Designing a nanobody against a bacterial cytoplasmic protein

The target is a bacterial cytoplasmic protein, or possibly one domain of it: MSECFRVRVECYAGYRGEEAPRRFTLGEKSTEVEEVLDRWLAPDHRYFKVRDPEGATYIMRQDVESQSWELILYDDGNA

The starting binder is this nanobody: DVQLVESGGGLVQPGGSLRLSCAASGFTLSRVVMGWFRQAPGKEREFIGAILGSRGITYYAVSEKGRFTISRDNSKNTLYLQMNSLRPEDTAVYYCAANPGGLVSSAESAFDYWGQGTLVTVSS

Predicted structure:
Amino acid sequence: MSECFRVRVECYAGYRGEEAPRRFTLGEKSTEVEEVLDRWLAPDHRYFKVRDPEGATYIMRQDVESQSWELILYDDGNA
Amino acid sequence: DVQLVESGGGLVQPGGSLRLSCAASGFTLSRVVMGWFRQAPGKEREFIGAILGSRGITYYAVSEKGRFTISRDNSKNTLYLQMNSLRPEDTAVYYCAANPGGLVSSAESAFDYWGQGTLVTVSS
């Protein structure tokens, strides 16, 4: 059983209290979310694909029950 | 061809410091997830930490307790592990590993390429 990288996520209170990531911290580095590119919901997780100001993309998921967040995919964005 | 070669291991006294190197060839290490692992005698291989892509984001296992620092020198295509305040329980073979696929995980199965390891012995 593998462990994903835990992240701390600060959300923006959006439409009708629906929250979306605005900043996340992996290790000691805090990264601003420039754009939420995609989101999707599963019964047990909420998924967010986001882009940072420098073009890297991240897929993060939140466990609905525990509310903890994980980084599950990182794409550097450029060669 | 992809190759990772660790170096810098050796005998060190408790409280000492050591810097391990991992020279990479066949790929650009700053474009992938690079990790450090160790395996003590009789134990499973243990994740130490990782450095992610060109952003250089570092992530450390909770048990590391801030004594170890991952860095790299992109001009030399080399990954480093700085180990401070060493203790006898840090005695292990230390491995660097590469995951070019973008999946972010501390599991050793997420890493496709491995070095042969370098032995660190902490003993008085």
């Amino acid at each position: 059983m593998s462990e994903c990288f835990r992240v701390r996520v600060e959300c923006y209170a959006g439409y009708r209290g629906e929250e979306a990531p605005r900043r996340f911290t992996l290790g000691e580095k805090s990264t601003e979310v420039e754009e939420v590119l995609d989101r999707w919901l599963a019964p047990d997780h909420r998924y967010f694909k986001v882009r940072d100001p420098e073009g890297a993309t991240y897929i993060m998921r939140q466990d609905v029950e525990s509310q903890s967040w994980e980084l599950i995919l990182y794409d550097d964005g450029n060669a | 061809d992809v190759q990772l070669v660790e170096s810098g291991g050796g005998l060190v006294q408790p409280g000492g410091s050591l810097r391990l190197s991992c020279a990479a060839s066949g790929f650009t290490l700053s474009r992938v997830v690079m990790g450090w692992f160790r395996q003590a005698p009789g134990k499973e291989r243990e994740f130490i930490g990782a450095i992610l892509g060109s952003r250089g984001i570092t992530y450390y296992a909770v048990s590391e307790k801030g004594r170890f620092t991952i860095s790299r020198d992109n001009s030399k295509n080399t990954l480093y592990l700085q180990m401070n305040s060493l203790r006898p329980e840090d005695t292990a073979v230390y491995y660097c590993a590469a995951n070019p696929g973008g999946l972010v995980s501390s599991a050793e199965s997420a890493f496709d390429y491995w070095g042969q390891g370098t032995l660190v012995t902490v003993s008085s």

All structures and effects on binding described here are computed predictions rather than measurements.

1. The first swap is Gly102→Thr in the binder's CDR3 (numbering is sequential along each chain). The starting design has no reliable placement on the target, so the glycine has no contacts to report. The swap is expected to help, and this mutant becomes the running best. Thr102 lies against target Tyr74 and Asp75, and its backbone hydrogen-bonds to that of Tyr74. Threonine is less flexible than glycine and favors an extended backbone, so it may hold the loop in shape to pair with this target strand.

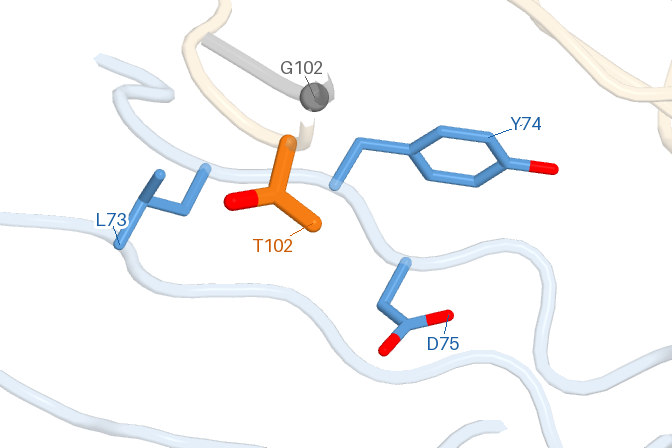
Gly102→Thr beside target Leu73, Tyr74 and Asp75, with the old residue gray, the new one orange and the target's residues blue. In every panel, a dashed line is a polar contact in that particular model; the text follows the consensus of the predictions, so the two can differ.

2. In CDR2, Ile57→Leu changes a side chain that rests against target Leu26 and Lys29. Predicted binding is about the same, and the swap is not kept. Leucine touches the same residues, which suggests that this patch accepts either branching pattern.

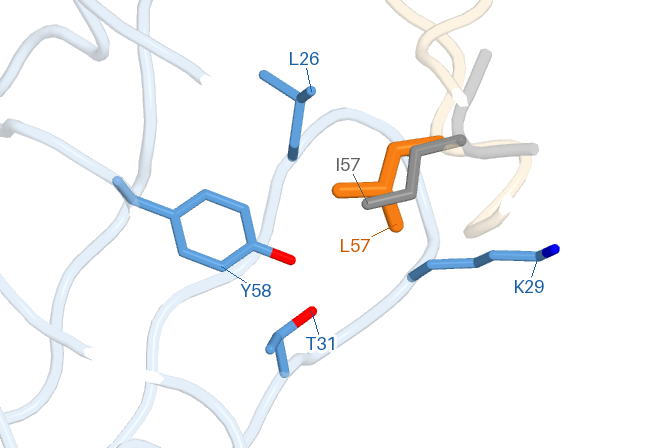
Ile57→Leu with target Leu26, Lys29, Thr31 and Tyr58.

3. Ala107→Ser adds a hydroxyl to a CDR3 residue in contact with target Glu3. This is expected to make little difference, so the running best stands. Serine keeps the contact but gains no hydrogen bond to the target, which may be why the hydroxyl adds nothing evident.

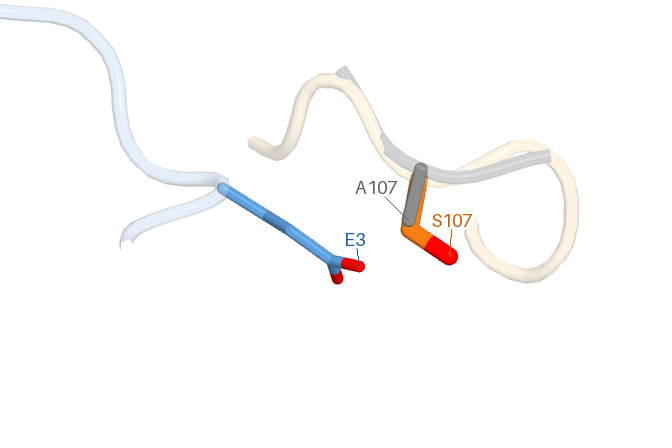
Ala107→Ser next to target Glu3.

4. Leu52→Met alters a CDR2 residue that sits against target Phe5 and Tyr74. The swap is expected to hurt, and leucine stays. Methionine keeps these contacts and also reaches target Leu26, but binder Arg55 loses its contact with target Tyr74 and its hydrogen bond to the backbone of target Glu54. The longer side chain seems to gain its extra contact at a neighbor's expense.

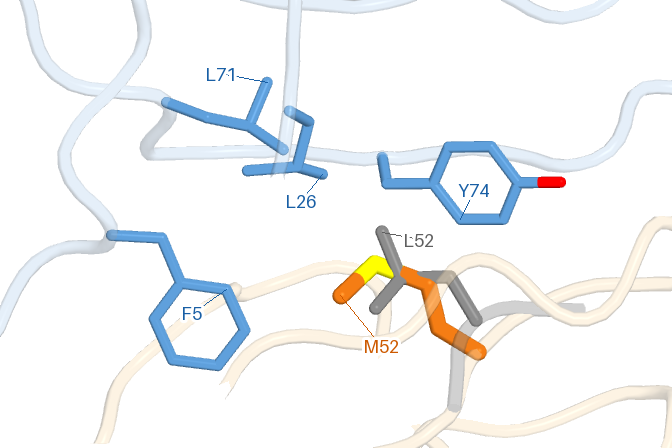
Leu52→Met among target Phe5, Leu26, Leu71 and Tyr74.

5. Gly53→Ala adds a methyl group where CDR2 just grazes target Tyr74 and Asp76. It is expected to hurt badly and is dropped. The mutant can no longer be placed reliably on the target. There may be no room for a side chain here, or the loop may need a backbone shape that only glycine adopts easily.

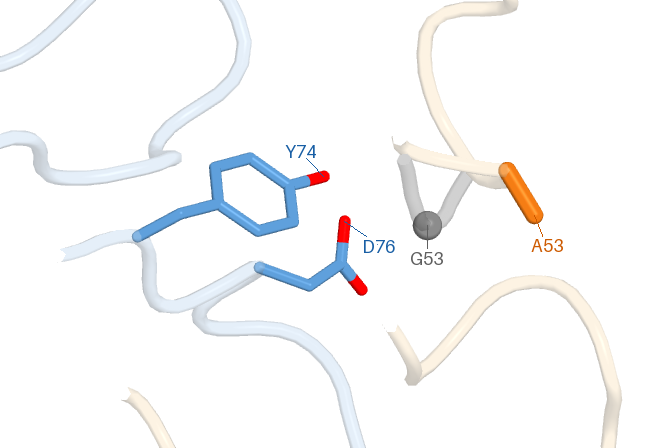
Gly53→Ala near target Tyr74 and Asp76.

6. Ser54→Arg replaces a CDR2 serine that hydrogen-bonds to target Asp76 through both backbone and side chain. The expected effect is neutral, and serine is retained. Arginine keeps the backbone bond, forms a salt bridge with Asp76 and lies against both that residue and target Asn78. These gains may only offset the lost hydroxyl bond and the cost of ordering a long side chain.

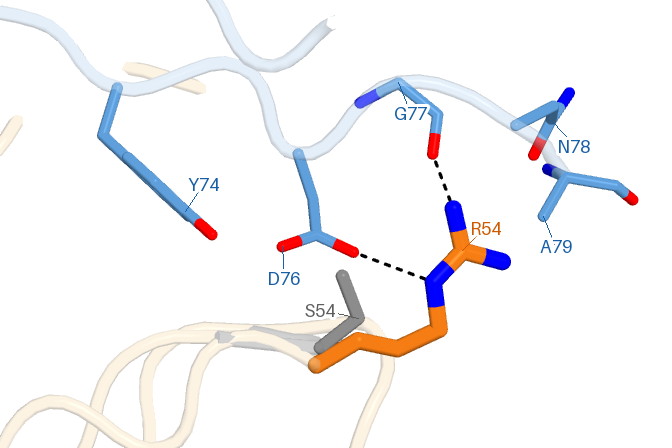
Ser54→Arg with target Tyr74, Asp76, Gly77, Asn78 and Ala79.

7. Ser54→Asp puts the opposite charge in place of the same serine, the partner of target Asp76. This swap is expected to hurt and is set aside. The aspartate hydrogen-bonds to target Tyr74 and Asn78 but presses close to the negative Asp76, while binder Thr102 shifts its packing from target Tyr74 to Leu73. Since serine and arginine are both tolerated, charge repulsion is the likely cause.

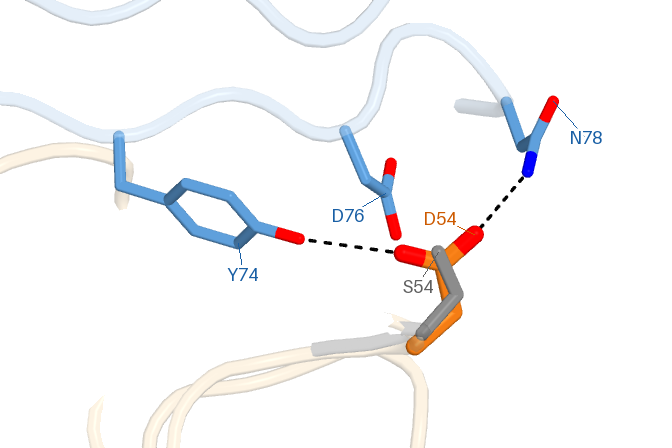
Ser54→Asp with target Tyr74, Asp76 and Asn78.

8. This mutant combines Thr58→Pro in CDR2 with Ala107→Ser and Glu108→Ser in CDR3. Thr58 brushes target Leu26 and Gly27, Ala107 touches target Glu3, and Glu108 has no steady partner on the target. Together the swaps are expected to hurt, and none is kept. Contacts at these positions are unchanged, though binder Leu52 now reaches target Leu26 and binder Arg55 gains a salt bridge to target Asp76. The contacts do not explain the loss. Proline may strain the backbone, but it is not tested alone.

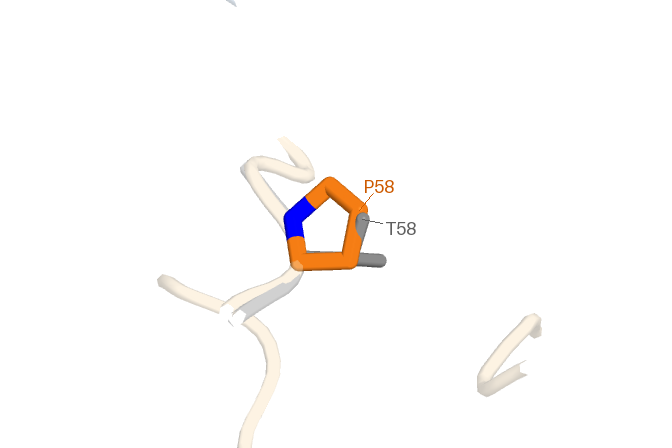
Thr58→Pro, with no target residue close enough to be drawn.

9. Arg55→Met removes a positive charge from CDR2. The arginine forms salt bridges with target Asp52 and Glu54, hydrogen-bonds to the Glu54 backbone and lies against Glu54, Ala56 and Tyr74, while its own backbone bonds to target Lys29. The swap is expected to hurt severely, so arginine stays. No dependable binding arrangement is found for the mutant. Methionine is long but cannot pair with carboxylates, which suggests that this acidic patch needs arginine's charged, hydrogen-bonding tip.

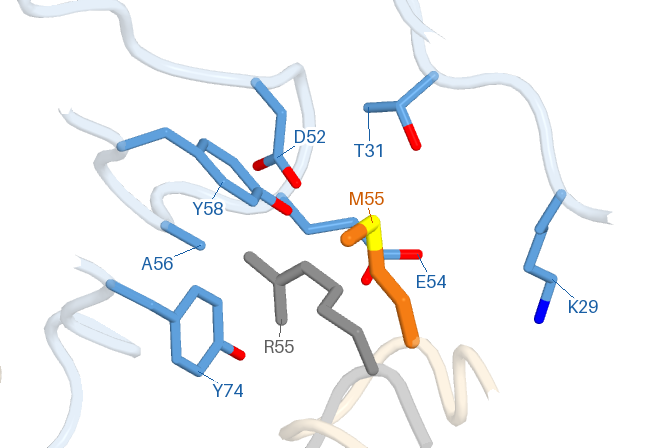
Arg55→Met with target residues including Lys29, Asp52, Glu54, Ala56 and Tyr74.

10. Leu103→Ala shortens a CDR3 side chain that only skims target Ile72 and Leu73. It is expected neither to help nor to hurt, leaving the running best as it is. Alanine still brushes Ile72, and binder Thr102 trades its packing against target Tyr74 for Leu73. The leucine side chain apparently contributes little to the interface.

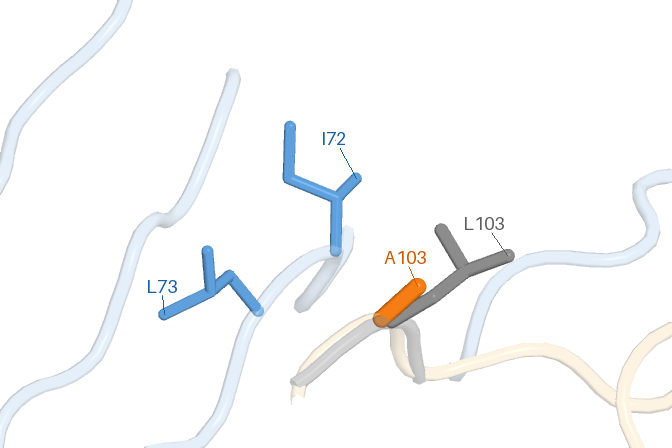
Leu103→Ala beside target Ile72 and Leu73.

11. Arg55→Gln, Tyr59→Ile and Val104→Trp come together. Arg55 pairs with target Asp52 and Glu54. Tyr59, in CDR2, touches target Phe5 and Leu26 and hydrogen-bonds to the backbone of target Arg6. Val104, in CDR3, nestles against target Phe5 and Leu71 through Tyr74, with a backbone-to-backbone hydrogen bond to Ile72. The combination is expected to hurt greatly and is discarded. It yields no trustworthy complex. Lost charge, a lost aromatic ring and crowding by tryptophan could each contribute.

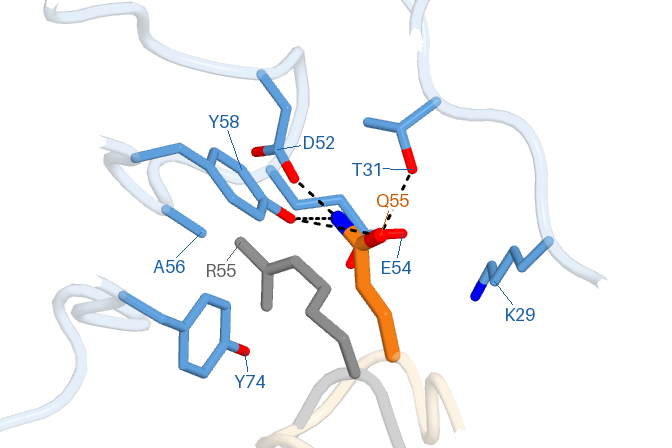
Arg55→Gln with target residues including Lys29, Asp52, Glu54 and Tyr74.

12. The next mutant carries Ser54→Tyr, Thr102→Ile and Val104→Trp. Ser54 bonds to target Asp76, while Thr102 and Val104 pair with the target's backbone at Tyr74 and Ile72. These swaps are expected to hurt a great deal, and the running best is unchanged. The binder's position becomes too uncertain to assign contacts. Every replacement is bulkier, so crowding is plausible, but no single swap can be blamed.

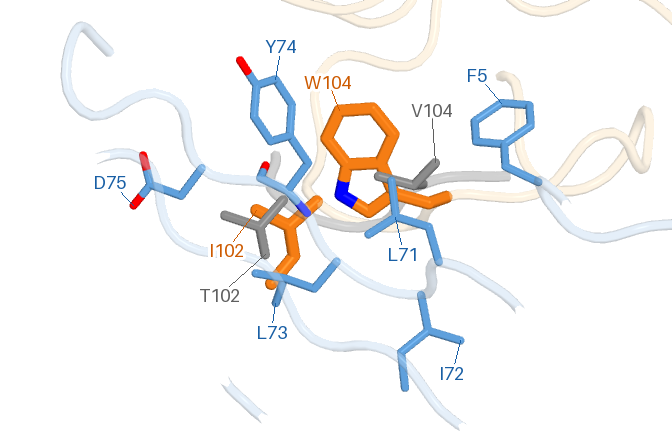
Val104→Trp and Thr102→Ile with target Phe5 and Leu71 through Asp75.

13. Ser105→Asp changes a CDR3 serine that hydrogen-bonds to the backbone of target Glu3. Expected to hurt sharply, the swap is left behind. The mutant has no convincing fit to the target. One likely reason is that it brings a negative charge close to the acidic Glu3.

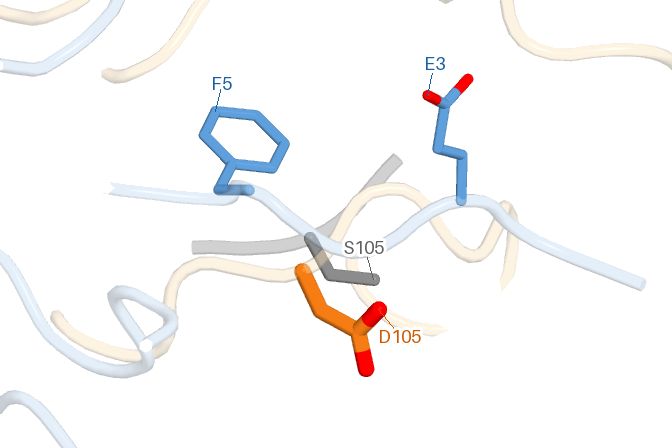
Ser105→Asp near target Glu3 and Phe5.

14. Arg55→Tyr, Tyr59→Trp and Val104→Asp replace, respectively, the binder's partner for target Asp52 and Glu54, a ring against target Phe5 and Leu26, and a nonpolar contact with the target's Leu71 to Tyr74 strand. The set is expected to hurt severely and is not carried forward. No reliable complex emerges. Losing the salt bridges or placing a charge on a hydrophobic surface could explain this, and the larger ring may also matter.

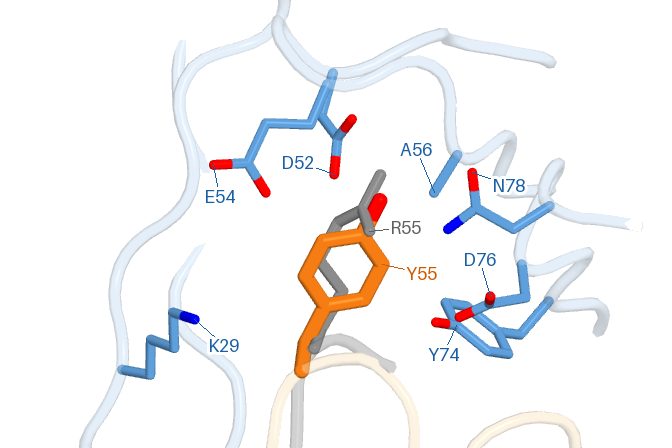
Arg55→Tyr, laid onto the earlier design's pose, with target residues including Lys29, Asp52, Glu54, Tyr74 and Asp76.

15. Val33→Ile in CDR1 joins Ile57→Leu and Ala107→Ser. Val33 lightly touches target Tyr74, Ile57 meets target Leu26 and Lys29, and Ala107 meets target Glu3. The combination is expected to help, and all three swaps enter the running best. Each position keeps its partners, though Ser107 now only grazes Glu3. Binder Thr102 gains contact with target Leu73, and binder Ser105 loses its bond to the Glu3 backbone. Because the swaps at 57 and 107 are neutral singly, the larger Ile33 may be responsible, but a joint effect is also possible.

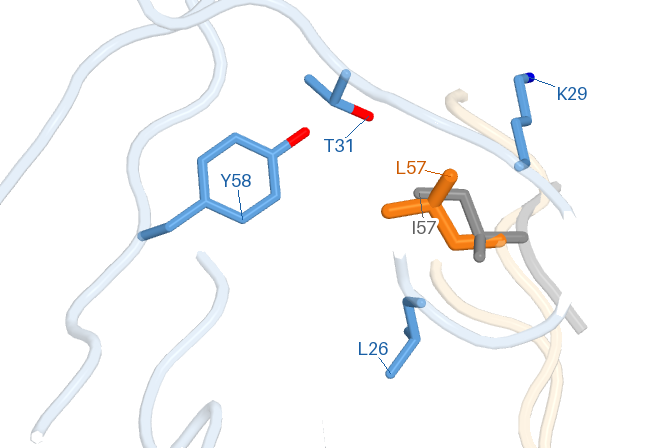
Ile57→Leu beside target Leu26, Lys29, Thr31 and Tyr58.

16. Arg55→Lys, Tyr59→Ile and Ser106→Arg are tried together. Arg55 pairs with target Asp52 and Glu54, Tyr59 rests on target Phe5, Arg6 and Leu26, and Ser106 in CDR3 bonds to the backbone of target Glu3 through its own backbone and side chain. These swaps are expected to hurt badly, and none is adopted. The mutant cannot be positioned with confidence. Keeping a positive charge at 55 is not enough in this combination: lysine may lack arginine's hydrogen-bonding geometry, or the other swaps may do the damage.

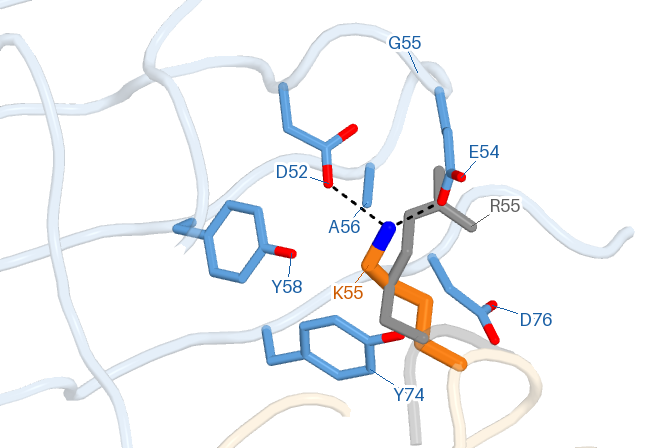
Arg55→Lys with target residues including Asp52, Glu54, Ala56 and Tyr74.

17. Thr58→Ile changes the CDR2 residue that brushes target Leu26 and Gly27. The swap is expected to help and joins the running best. Isoleucine touches the same residues just as lightly, and binder Tyr59 loses its hydrogen bond to the backbone of target Arg6, so the contacts do not account for the gain. Isoleucine may support an extended backbone here, which the proline of mutant 8 would tend to disrupt.

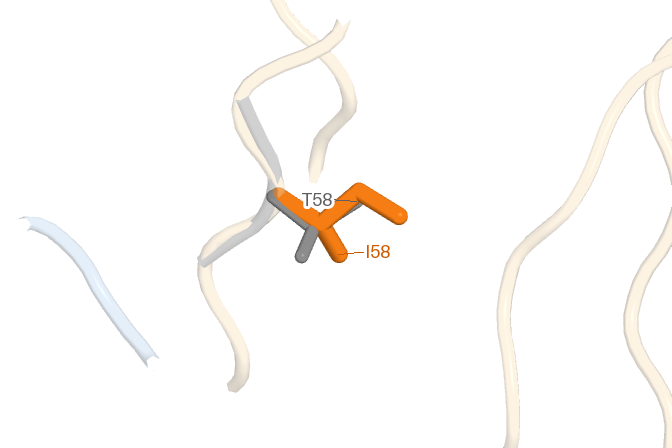
Thr58→Ile, with no target residue near enough to be drawn.

The best design overall is mutant 17: DVQLVESGGGLVQPGGSLRLSCAASGFTLSRVIMGWFRQAPGKEREFIGAILGSRGLIYYAVSEKGRFTISRDNSKNTLYLQMNSLRPEDTAVYYCAANPGTLVSSSESAFDYWGQGTLVTVSS

It carries Val33→Ile, Ile57→Leu, Thr58→Ile, Gly102→Thr and Ala107→Ser. Together these are expected to help greatly relative to the start, and the modelled interface is moderately confident.

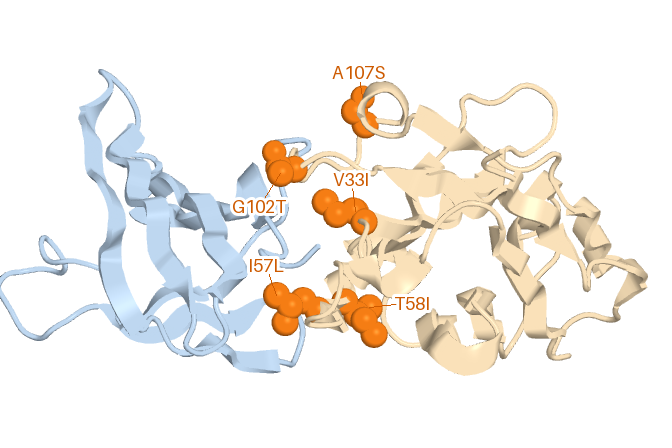
The whole final complex, with the target pale blue, the binder pale orange and the side chains that differ from the start as orange spheres.

Against this target, the predictions favor a CDR3 that pairs backbone to backbone with the strand carrying target Ile72 and Tyr74, using compact, β-branched residues at binder Thr102 and Val104. Small polar residues at binder positions 105 and 106 suit the region of target Glu3. The hydrophobic surface around target Phe5 and Leu26 is covered by binder Phe47, Ala50, Leu52, Leu57, Tyr59 and Val104. The main polar anchors in CDR2 are Arg55, facing target Asp52 and Glu54, and a hydrogen-bond donor at 54, facing target Asp76. Binder Arg31 adds a bond to the backbone of target Ala79. At the edge of the interface, isoleucine is favored at binder position 58 and, in combination with other swaps, at 33, while 57, 103 and 107 tolerate the alternatives tried.

In the binder, the predictions favor keeping Gly53 and Arg55, and avoiding methionine at 52 and aspartate at 54 or 105, where acidic target residues lie close. They also disfavor proline at 58, tryptophan or aspartate at 104, and replacement of Tyr59, although that evidence comes only from mutants with several swaps.